User: What surface does my nanobody cover on its target, an AAA+ ATPase domain-containing protein from Arachidicoccus soli?

The target sequence is: MKERDFKHLPDMSDDWKNTFGEIPNSFIMLAFGDSGNGKSSFIMQIIREIMHLGTILYVALEEGISATVQRNINRAFAEDEYYTNIRFTDHTSNYETLFDYLKGRNRERFIIIDSLQYWDIDYRKYKRLKEAFPRKSFIFISHAEGKRPSGKTGINIYYDATVKVFVSHYVAHIISRGGRISNYVIWEAGALQHFGKKELNKLIKAKN

The starting nanobody is: EVQLVESGGGLVQAGGSLRLSCVASGINVRYRALAWYRQPPGNERDWVATIQGKRTFYADSVKGRFTVSRDNAKNTLYLQMNSLEPEDTATYYCWDIGNDIWGQGTLVTVSS

Computed backbone of the complex, before any changes:
């Protein structure tokens, strides 16, 4: 076994460490939830935590490279004009096209797929992708059906993923390596409005 | 053509300090996410520090001891290394993350 495969992803924030614990340099994350619950904000916060470690490819399959996507990026990085290591694309909607792109030399380290519902992927293709690129990390964004990812592929990826994130009412409910459970408040005002102070405090304390 | 050239490595006693330089050409360091990595003898490259805009990031093993900075007028990235320990012995590389361009490296040896 190579030493790099067992090294943990370094981070710069206590929020990351408290949220995810130790996760591998190469991880699979599945983030799922309904629209309007803070999923996009959560993903942007993840990007801010990892972008110092390598290049990021954001595959915008659901909305494409739209004014909304650009506004979300500019809002998340308003004080940071130096996001030159993040590339956005909507040209890799086909699984094989992305796969062939990633086989190229010096391609991105972190790949974000937004969203699974708009990508021609099944579980076999997912496993092939994971096995072909063991030094890359993948973040899959998915719709939800209740508290579960939408669709058979999403459910199967959920059970294989290193980190599972259910986003609801501006709180991320996280299951990470070893069954570790934590809750992360994406936007305090929005979460407080929904849960109230007492219930939100319970969620913050429920990290075990 | 983008080039990164490291310098400032050498032999230093434990507890000592060194400042590494990475002179860039073909890019403007002001606008780049730039990182320091190190490769201990016989091991893989490990992340040390990154500077991006006004933000700086450090590996846990070097926090409080190392400082990454840049001089935009000299187009140069720096790594100030204080309180050096033998475990800091490595070849240090600078990296332009977005262009995936590495320097040739500069050797730092910390003796006990």
């Amino acid at each position: 076994m190579k030493e790099r495969d067992f090294k943990h992803l370094p981070d710069m924030s206590d929020d990351w460490k408290n949220t995810f614990g130790e996760i591998p340099n190469s991880f699979i994350m599945l983030a799922f939830g309904d629209s309007g619950n803070g999923k996009s904000s959560f993903i942007m916060q993840i990007i801010r935590e990892i972008m110092h470690l390598g290049t990021i490819l954001y595959v915008a399959l659901e909305e494409g490279i739209s004014a909304t996507v650009q506004r979300n990026i500019n809002r998340a990085f308003a004080e940071d004009e130096y996001y030159t290591n993040i590339r956005f694309t909507d040209h890799t909607s086909n699984y094989e096209t992305l796969f062939d792109y990633l086989k190229g030399r010096n391609r991105e380290r972190f790949i974000i797929i937004d969203s699974l519902q708009y990508w021609d992927i099944d579980y076999r293709k997912y496993k092939r992708l994971k096995e072909a690129f063991p030094r890359k990390s993948f973040i899959f964004i998915s719709h939800a059906e209740g508290k579960r990812p939408s669709g058979k592929t999403g459910i199967n990826i959920y059970y294989d993923a290193t980190v599972k994130v259910f986003v609801s009412h501006y709180v991320a409910h996280i299951i990470s390596r070893g069954g570790r459970i934590s809750n992360y408040v994406i936007w305090e005002a929005g979460a407080l409005q929904h849960f109230g102070k007492k219930e939100l405090n319970k969620l913050i304390k429920a990290k075990n | 053509e983008v080039q990164l050239v490291e310098s400032g490595g050498g032999l230093v006693q434990a507890g000592g300090s060194l400042r590494l330089s990475c002179v860039a050409s073909g890019i403007n360091v002001r606008y780049r996410a730039l990182a320091w990595y190190r490769q201990p003898p016989g091991n893989e490259r490990d992340w040390v520090a990154t500077i991006q805009g006004k933000r700086t990031f450090y590996a846990d093993s070097v926090k409080g001891r190392f400082t990454v900075s840049r001089d935009n007028a000299k187009n140069t990235l720096y790594l100030q290394m204080n309180s050096l320990e033998p475990e800091d012995t490595a070849t240090y590389y600078c990296w332009d993350i977005g262009n995936d361009i590495w320097g040739q490296g500069t050797l730092v040896t910390v003796s006990s």

Advisor: It covers the end of a target helix, from Arg48 to Leu53, and nearby loops carrying Pro10, Tyr82 and Asn85. The binder reaches them with its three binding loops, CDR1 to CDR3, and framework residues such as Trp47. Numbering is sequential along each chain, with no antibody scheme. All structures and outcomes here are computed, with no experimental measurement behind them.

User: Would ordering F57H with I97M give me a better binder than I have now?

Advisor: Yes, the prediction is a better binder, and it becomes the baseline. In CDR2, His57 keeps the phenylalanine's contact with target His52 and adds Asp11, a plausible partner for a polar ring. In CDR3, Ile97 lies against target Gly54 and Asn85, whereas the more flexible Met97 meets Leu53 and Gly54. Binder Ala33 also gains contact with Asn85. This trial cannot divide the credit between the substitutions.

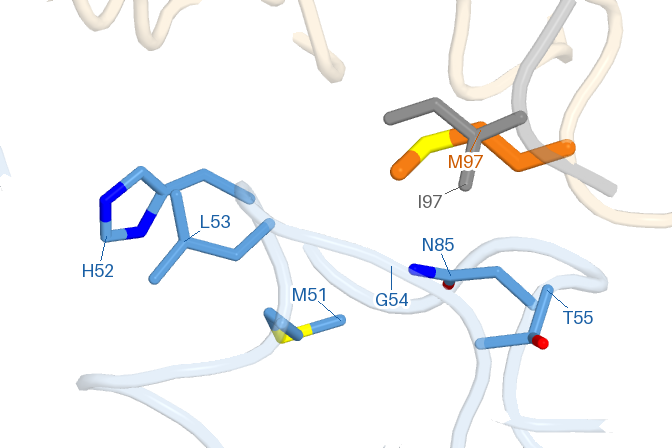
I97M beside target Leu53, Gly54 and Asn85, with the old side chain gray, the new one orange and target residues blue. Only one of the repeated predictions is pictured each time, with dashes for its possible hydrogen bonds; a bond that most other predictions lack is treated as absent in the text.

User: I only have budget for variants that improve binding. Does A33F with D100V qualify?

Advisor: It doesn't; predicted binding drops sharply. Ala33 in CDR1 rests against target Asn85, and Asp100 in CDR3 only grazes Arg105. The variant has no reliable placement on the target. A phenyl ring may not fit where a methyl sits, but losing the aspartate could also matter.

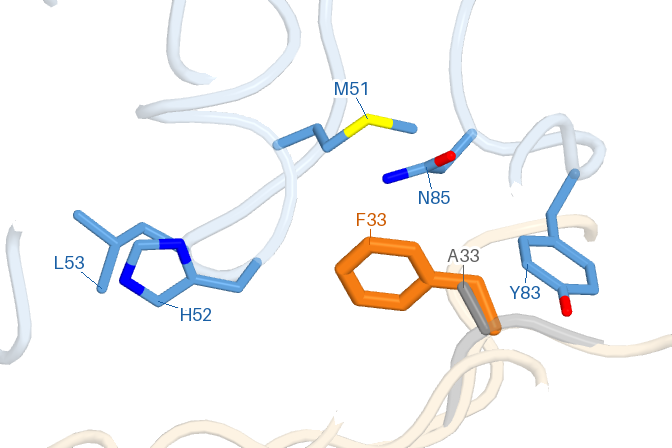
A33F overlaid on the baseline pose, near target His52, Tyr83 and Asn85.

User: If we swap in M97N, does the binder hold onto the target any differently?

Advisor: Yes, it is predicted to lose much of its hold. Met97 lies on target Leu53 and Gly54, while with asparagine no dependable complex emerges. A short polar amide is probably a poor cover for this nonpolar spot.

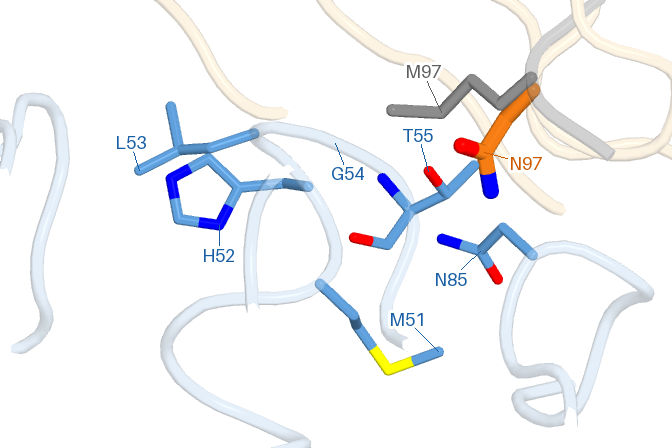
M97N overlaid on the baseline pose, near target Leu53 and Gly54.

User: What verdict would you give M97A with G98L?

Advisor: Very unfavourable; computed binding falls steeply, and the variant's position is uncertain. Alanine removes most of the side chain that meets target Leu53 and Gly54. Leucine adds bulk in CDR3 where Gly98 makes a backbone hydrogen bond to Arg87, on a target strand. Either could be responsible.

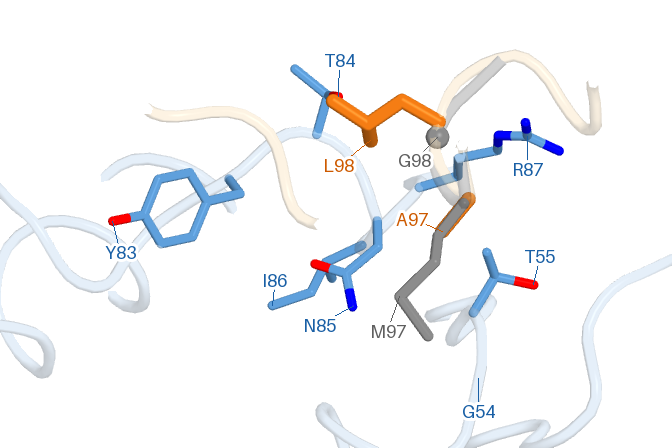
G98L and M97A overlaid on the baseline pose, near target Gly54, Asn85 and Arg87.

User: Assuming G53S were built, would it beat the baseline?

Advisor: Most likely yes, by the predictions, so it is carried forward. Gly53 in CDR2 hardly reaches target Asp80. Serine touches Glu81 and hydrogen-bonds to the Tyr82 backbone, while binder Met97 gains contact with target His52. A small hydroxyl seems well suited to this loop's exposed backbone.

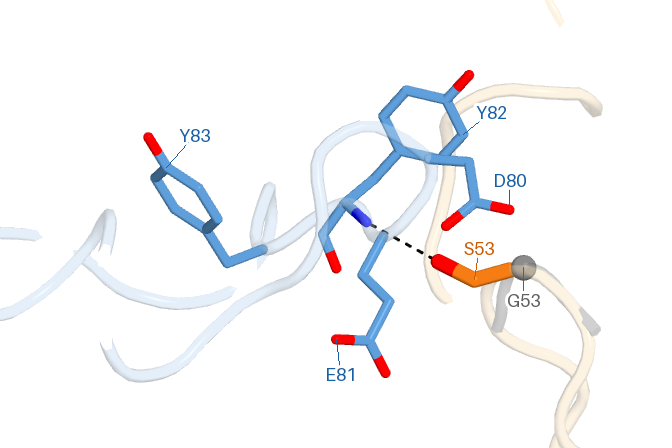
G53S beside target Asp80, Glu81 and Tyr82.

User: Does Q52I bind more tightly or more loosely than that new baseline?

Advisor: More tightly, as modelled, and it becomes the baseline. Gln52 in CDR2 touches target Met51 and hydrogen-bonds to Asn85 and the Tyr82 backbone. Isoleucine gives up those bonds and nestles against Met51 and His52, suggesting that nonpolar packing is worth more here.

The neighbours shift too. Binder Arg30 gains a salt bridge to target Glu81, Ala33 a backbone bond to Thr84, and Ser53 contact with Asp80. Binder Ser53 loses its bond to target Tyr82, Lys54 its bridge to Asp80, and Met97 its contact with His52.

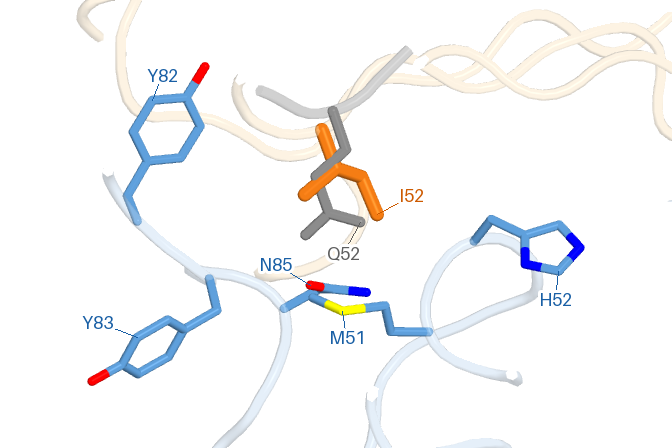
Q52I beside target Met51, His52, Tyr82 and Asn85.

User: Would ordering Y31G get me a better binder?

Advisor: No, a worse one is expected. Tyr31 in CDR1 hydrogen-bonds through its backbone to target Thr84, while glycine merely brushes Glu81. Glycine has the same backbone groups, so its extra flexibility may be what costs the bond.

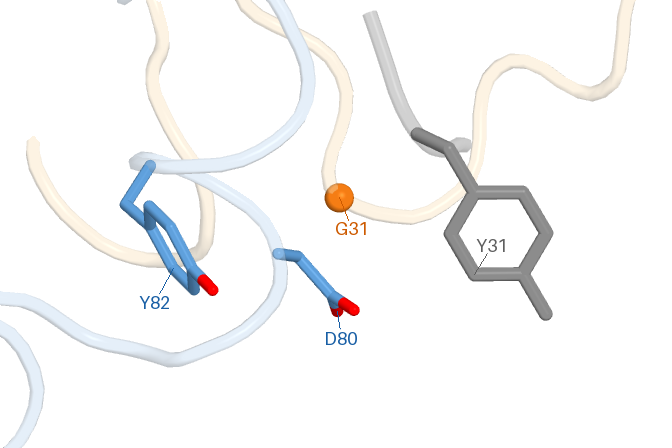
Y31G beside target Asp80 and Tyr82.

User: Does R32Q earn a place in my budget?

Advisor: It doesn't; predicted binding is essentially flat, so Arg32 stays. This CDR1 arginine leans on target Thr84, and glutamine hydrogen-bonds to it instead. Binder Lys54 and Arg55 gain salt bridges to Asp80 and Glu81, Arg30 loses its bridge, and Ser53 trades Asp80 and Glu81 for the Tyr82 backbone. The exchanges apparently cancel.

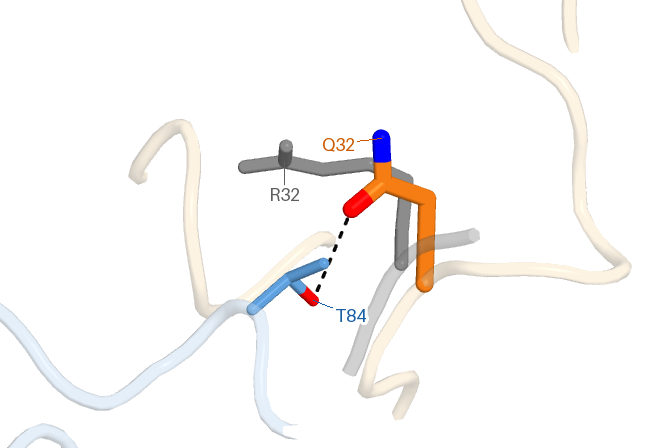
R32Q beside target Thr84.

User: Does swapping in S53D and G98R change the binder's hold?

Advisor: Yes, the modelled hold is far weaker. Ser53 touches target Asp80 and bonds to the Glu81 backbone; aspartate instead puts a negative charge near Asp80. Arg98 keeps the backbone bond to target Arg87 and adds contact with Thr84, but brings two positive charges together. Binder Arg30, Ala33 and Met97 lose their bonds to Glu81, Thr84 and Thr55, respectively. Either repulsion could contribute.

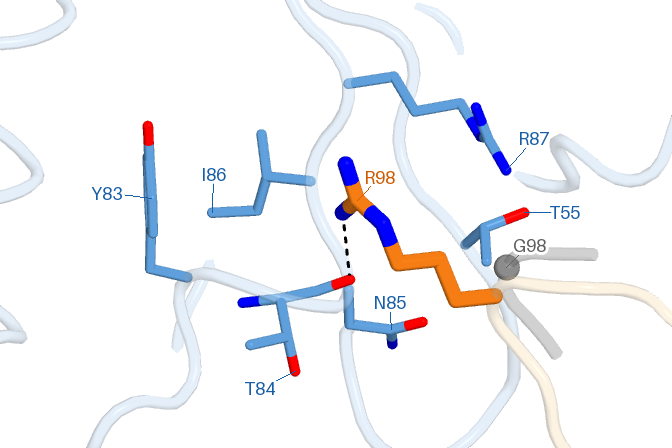
G98R beside target Thr84 and Arg87.

User: What is your verdict on Y31G with D100N?

Advisor: Unfavourable; predicted binding goes down. Gly31 again lacks the bond to target Thr84 and only skims Tyr82. Asp100 sits at the fringe of target Arg105 and Arg107, whereas neutral asparagine touches Asn106 and bonds to its backbone. Binder Met97 loses its backbone bond to Thr55. Y31G is unfavourable alone, and D100N does not rescue it.

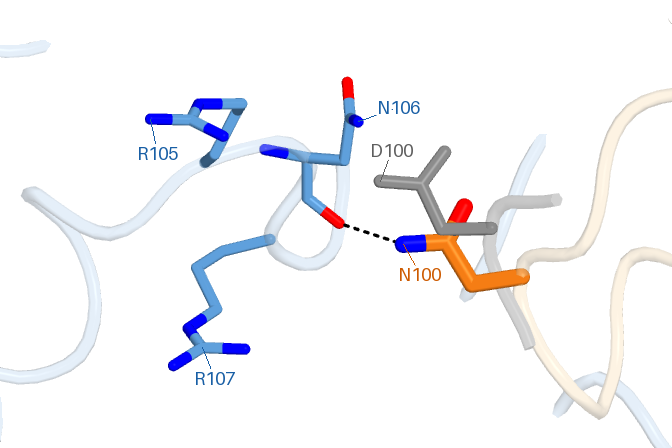
D100N beside target Arg105, Asn106 and Arg107.

User: If built, would Y31G with T56L beat the baseline?

Advisor: Probably not; it is predicted to fall short. The bond from position 31 to target Thr84 disappears again. In CDR2, Leu56 is as marginal to target Asp11 as threonine is, so its nonpolar bulk finds little to cover. Binder Lys54 gains a bridge to Asp80, Arg30 loses its bridge, and Ser53 keeps only packing against Glu81. Y31G may be enough to explain the decline.

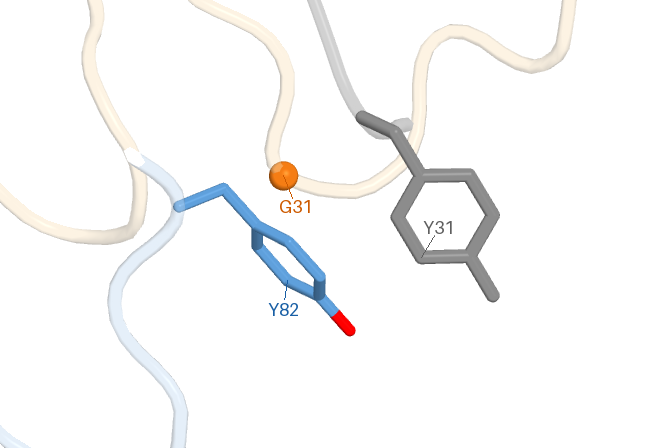
Y31G beside target Tyr82.

User: Is binding tighter or looser with S53L?

Advisor: Far looser, by the prediction, with no trustworthy bound arrangement. Serine fits against target Asp80 and bonds to the Glu81 backbone. Leucine has no hydroxyl and is probably too large and greasy for this acidic loop.

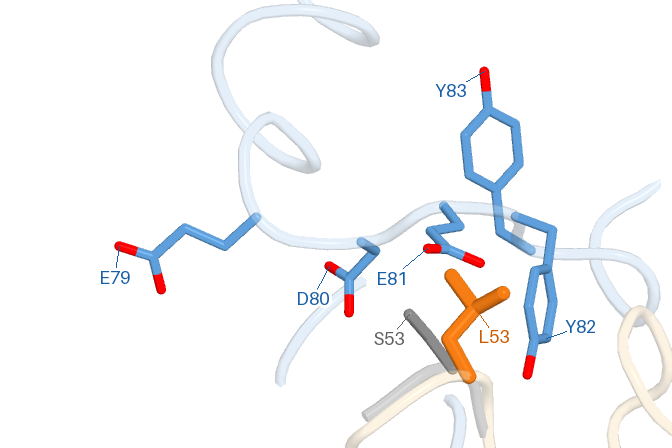
S53L overlaid on the baseline pose, near target Asp80, Glu81 and Tyr82.

User: Would T50S with G98R be a better binder to order?

Advisor: No, it is predicted to be much worse, and its placement is unresolved. Thr50 in CDR2 presses on target His52 and hydrogen-bonds to its backbone; serine keeps the hydroxyl but lacks the methyl. Arginine again replaces the glycine that bonds to target Arg87. Both G98R variants fare badly, but neither isolates it.

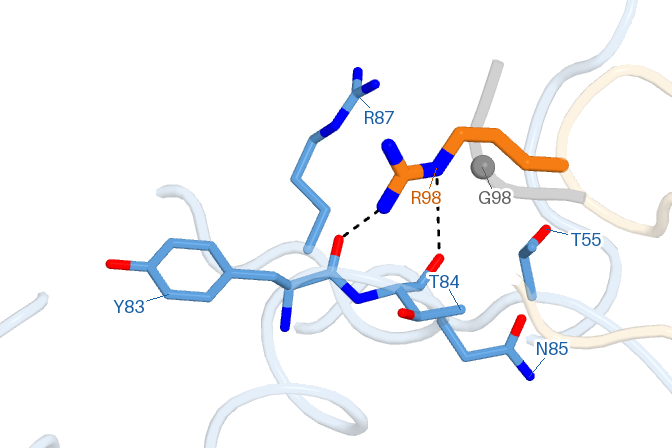
G98R beside target Thr84, Asn85 and Arg87.

User: Does R55D qualify as an improvement worth paying for?

Advisor: It doesn't; computed binding goes down a long way. Arg55 in CDR2 lies against target Arg48, despite their shared charge, and forms a salt bridge with Asp80. Aspartate bridges to Arg48 instead but sits near negative Glu81, and binder Ser53 loses its contacts with Asp80 and Glu81. Complementing the acidic loop seems to matter more than pairing with Arg48.

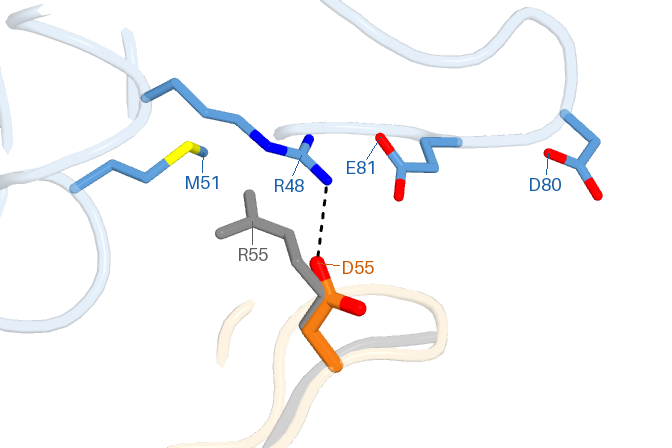
R55D beside target Arg48, Asp80 and Glu81.

User: Does the binder hold on any differently with T50H?

Advisor: Yes, its predicted hold weakens greatly, and no credible pose is found. Threonine both touches target His52 and bonds to its backbone. A larger imidazole ring probably cannot reproduce that close fit.

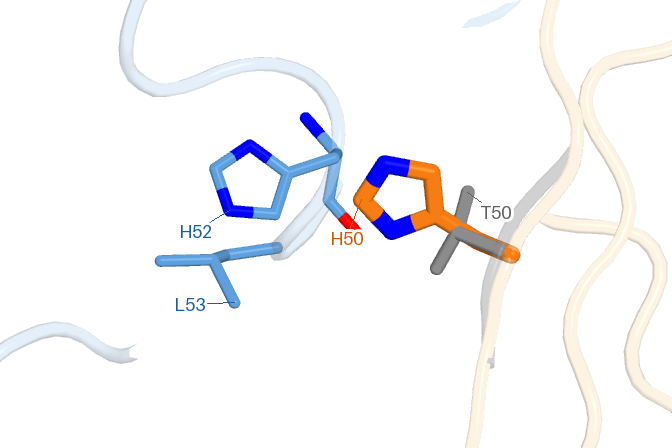
T50H overlaid on the baseline pose, near target His52 and Leu53.

User: What verdict does S53G get?

Advisor: Unfavourable; modelled binding goes down. Serine's contact with target Asp80 and bond to the Glu81 backbone give way to glancing contacts with Asp80 and Tyr82. Binder Arg55 leaves Arg48 and Asp80 for Glu81, Arg30 loses its bridge, and Asp100 picks up Asn106. Serine therefore appears useful with Ile52 present too.

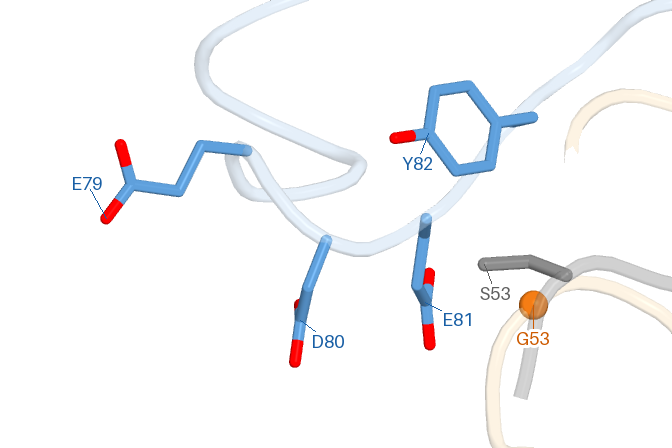
S53G beside target Asp80, Glu81 and Tyr82.

User: Would S53G with M97I beat the baseline if built?

Advisor: Probably not; the prediction falls far short. Gly53 again barely meets the acidic loop, binder Arg30 loses its bridge, and Arg55 switches from Asp80 to Glu81. Ile97 touches target Gly54 and Asn85, as Met97 now does, but lacks its backbone bond to Thr55. New contacts between binder Asp100 and Asn106 don't compensate. The drop exceeds that of S53G alone, suggesting that unbranched methionine fits better.

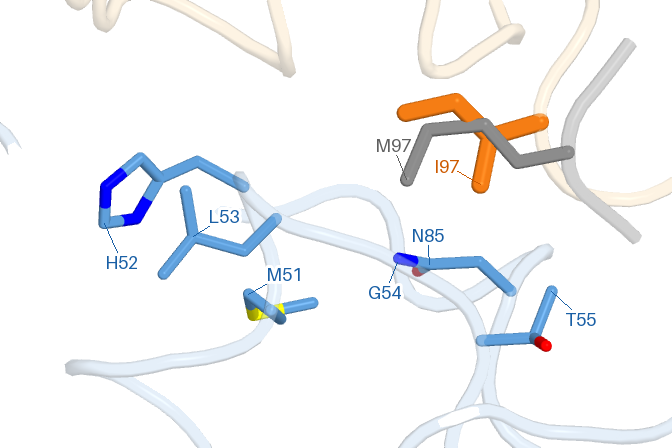
M97I beside target Gly54, Thr55 and Asn85.

User: Does R55P bind more tightly or more loosely?

Advisor: Much more loosely, as computed. Arginine's contacts with target Arg48 and Asp80 vanish, and proline makes no lasting ones. Binder Arg30 also loses Glu81, Tyr31 loses Thr84, and Ile52 loses target His52. Besides removing the charge, proline may distort CDR2.

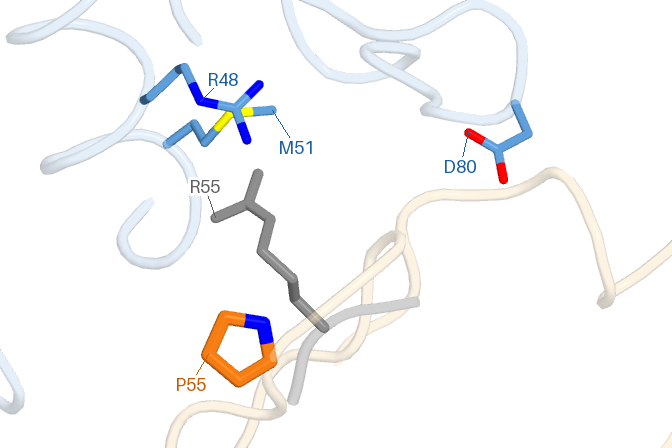
R55P beside target Arg48, Met51 and Asp80.

User: Which design comes out best overall?

Advisor: The one carrying Q52I, G53S, F57H and I97M. It is predicted to bind far better than the start, with moderate confidence in the modelled interface.

Its sequence is: EVQLVESGGGLVQAGGSLRLSCVASGINVRYRALAWYRQPPGNERDWVATIISKRTHYADSVKGRFTVSRDNAKNTLYLQMNSLEPEDTATYYCWDMGNDIWGQGTLVTVSS

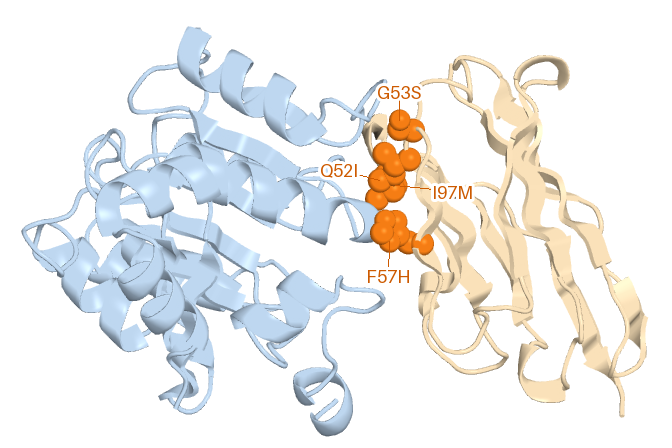
The final complex, with the target pale blue, the binder pale orange and side chains that differ from the start as orange spheres.

User: What does this target want from a binder?

Advisor: The predictions favor close packing around target Met51 to Gly54, supplied by binder Trp47, nonpolar Ile52, flexible Met97 and compact Thr50 with its hydroxyl. At the acidic Asp80 and Glu81 loop, they favor a small hydrogen-bonding serine at binder position 53 and a positive arginine at 55, with Arg30 adding a salt bridge. Polar His57 meets target Asp11, although its contribution is never isolated.

They also favor keeping the backbone bonds from binder Tyr31 and Ala33 to target Thr84, and from Gly98 to Arg87. Position 32 accepts arginine or glutamine.

Avoid glycine at binder position 31, histidine at 50, leucine or glycine at 53, aspartate or proline at 55, and asparagine or isoleucine at 97. Bulk at 33 or 98, aspartate at 53 and alanine at 97 also look risky, though that evidence comes only from paired substitutions.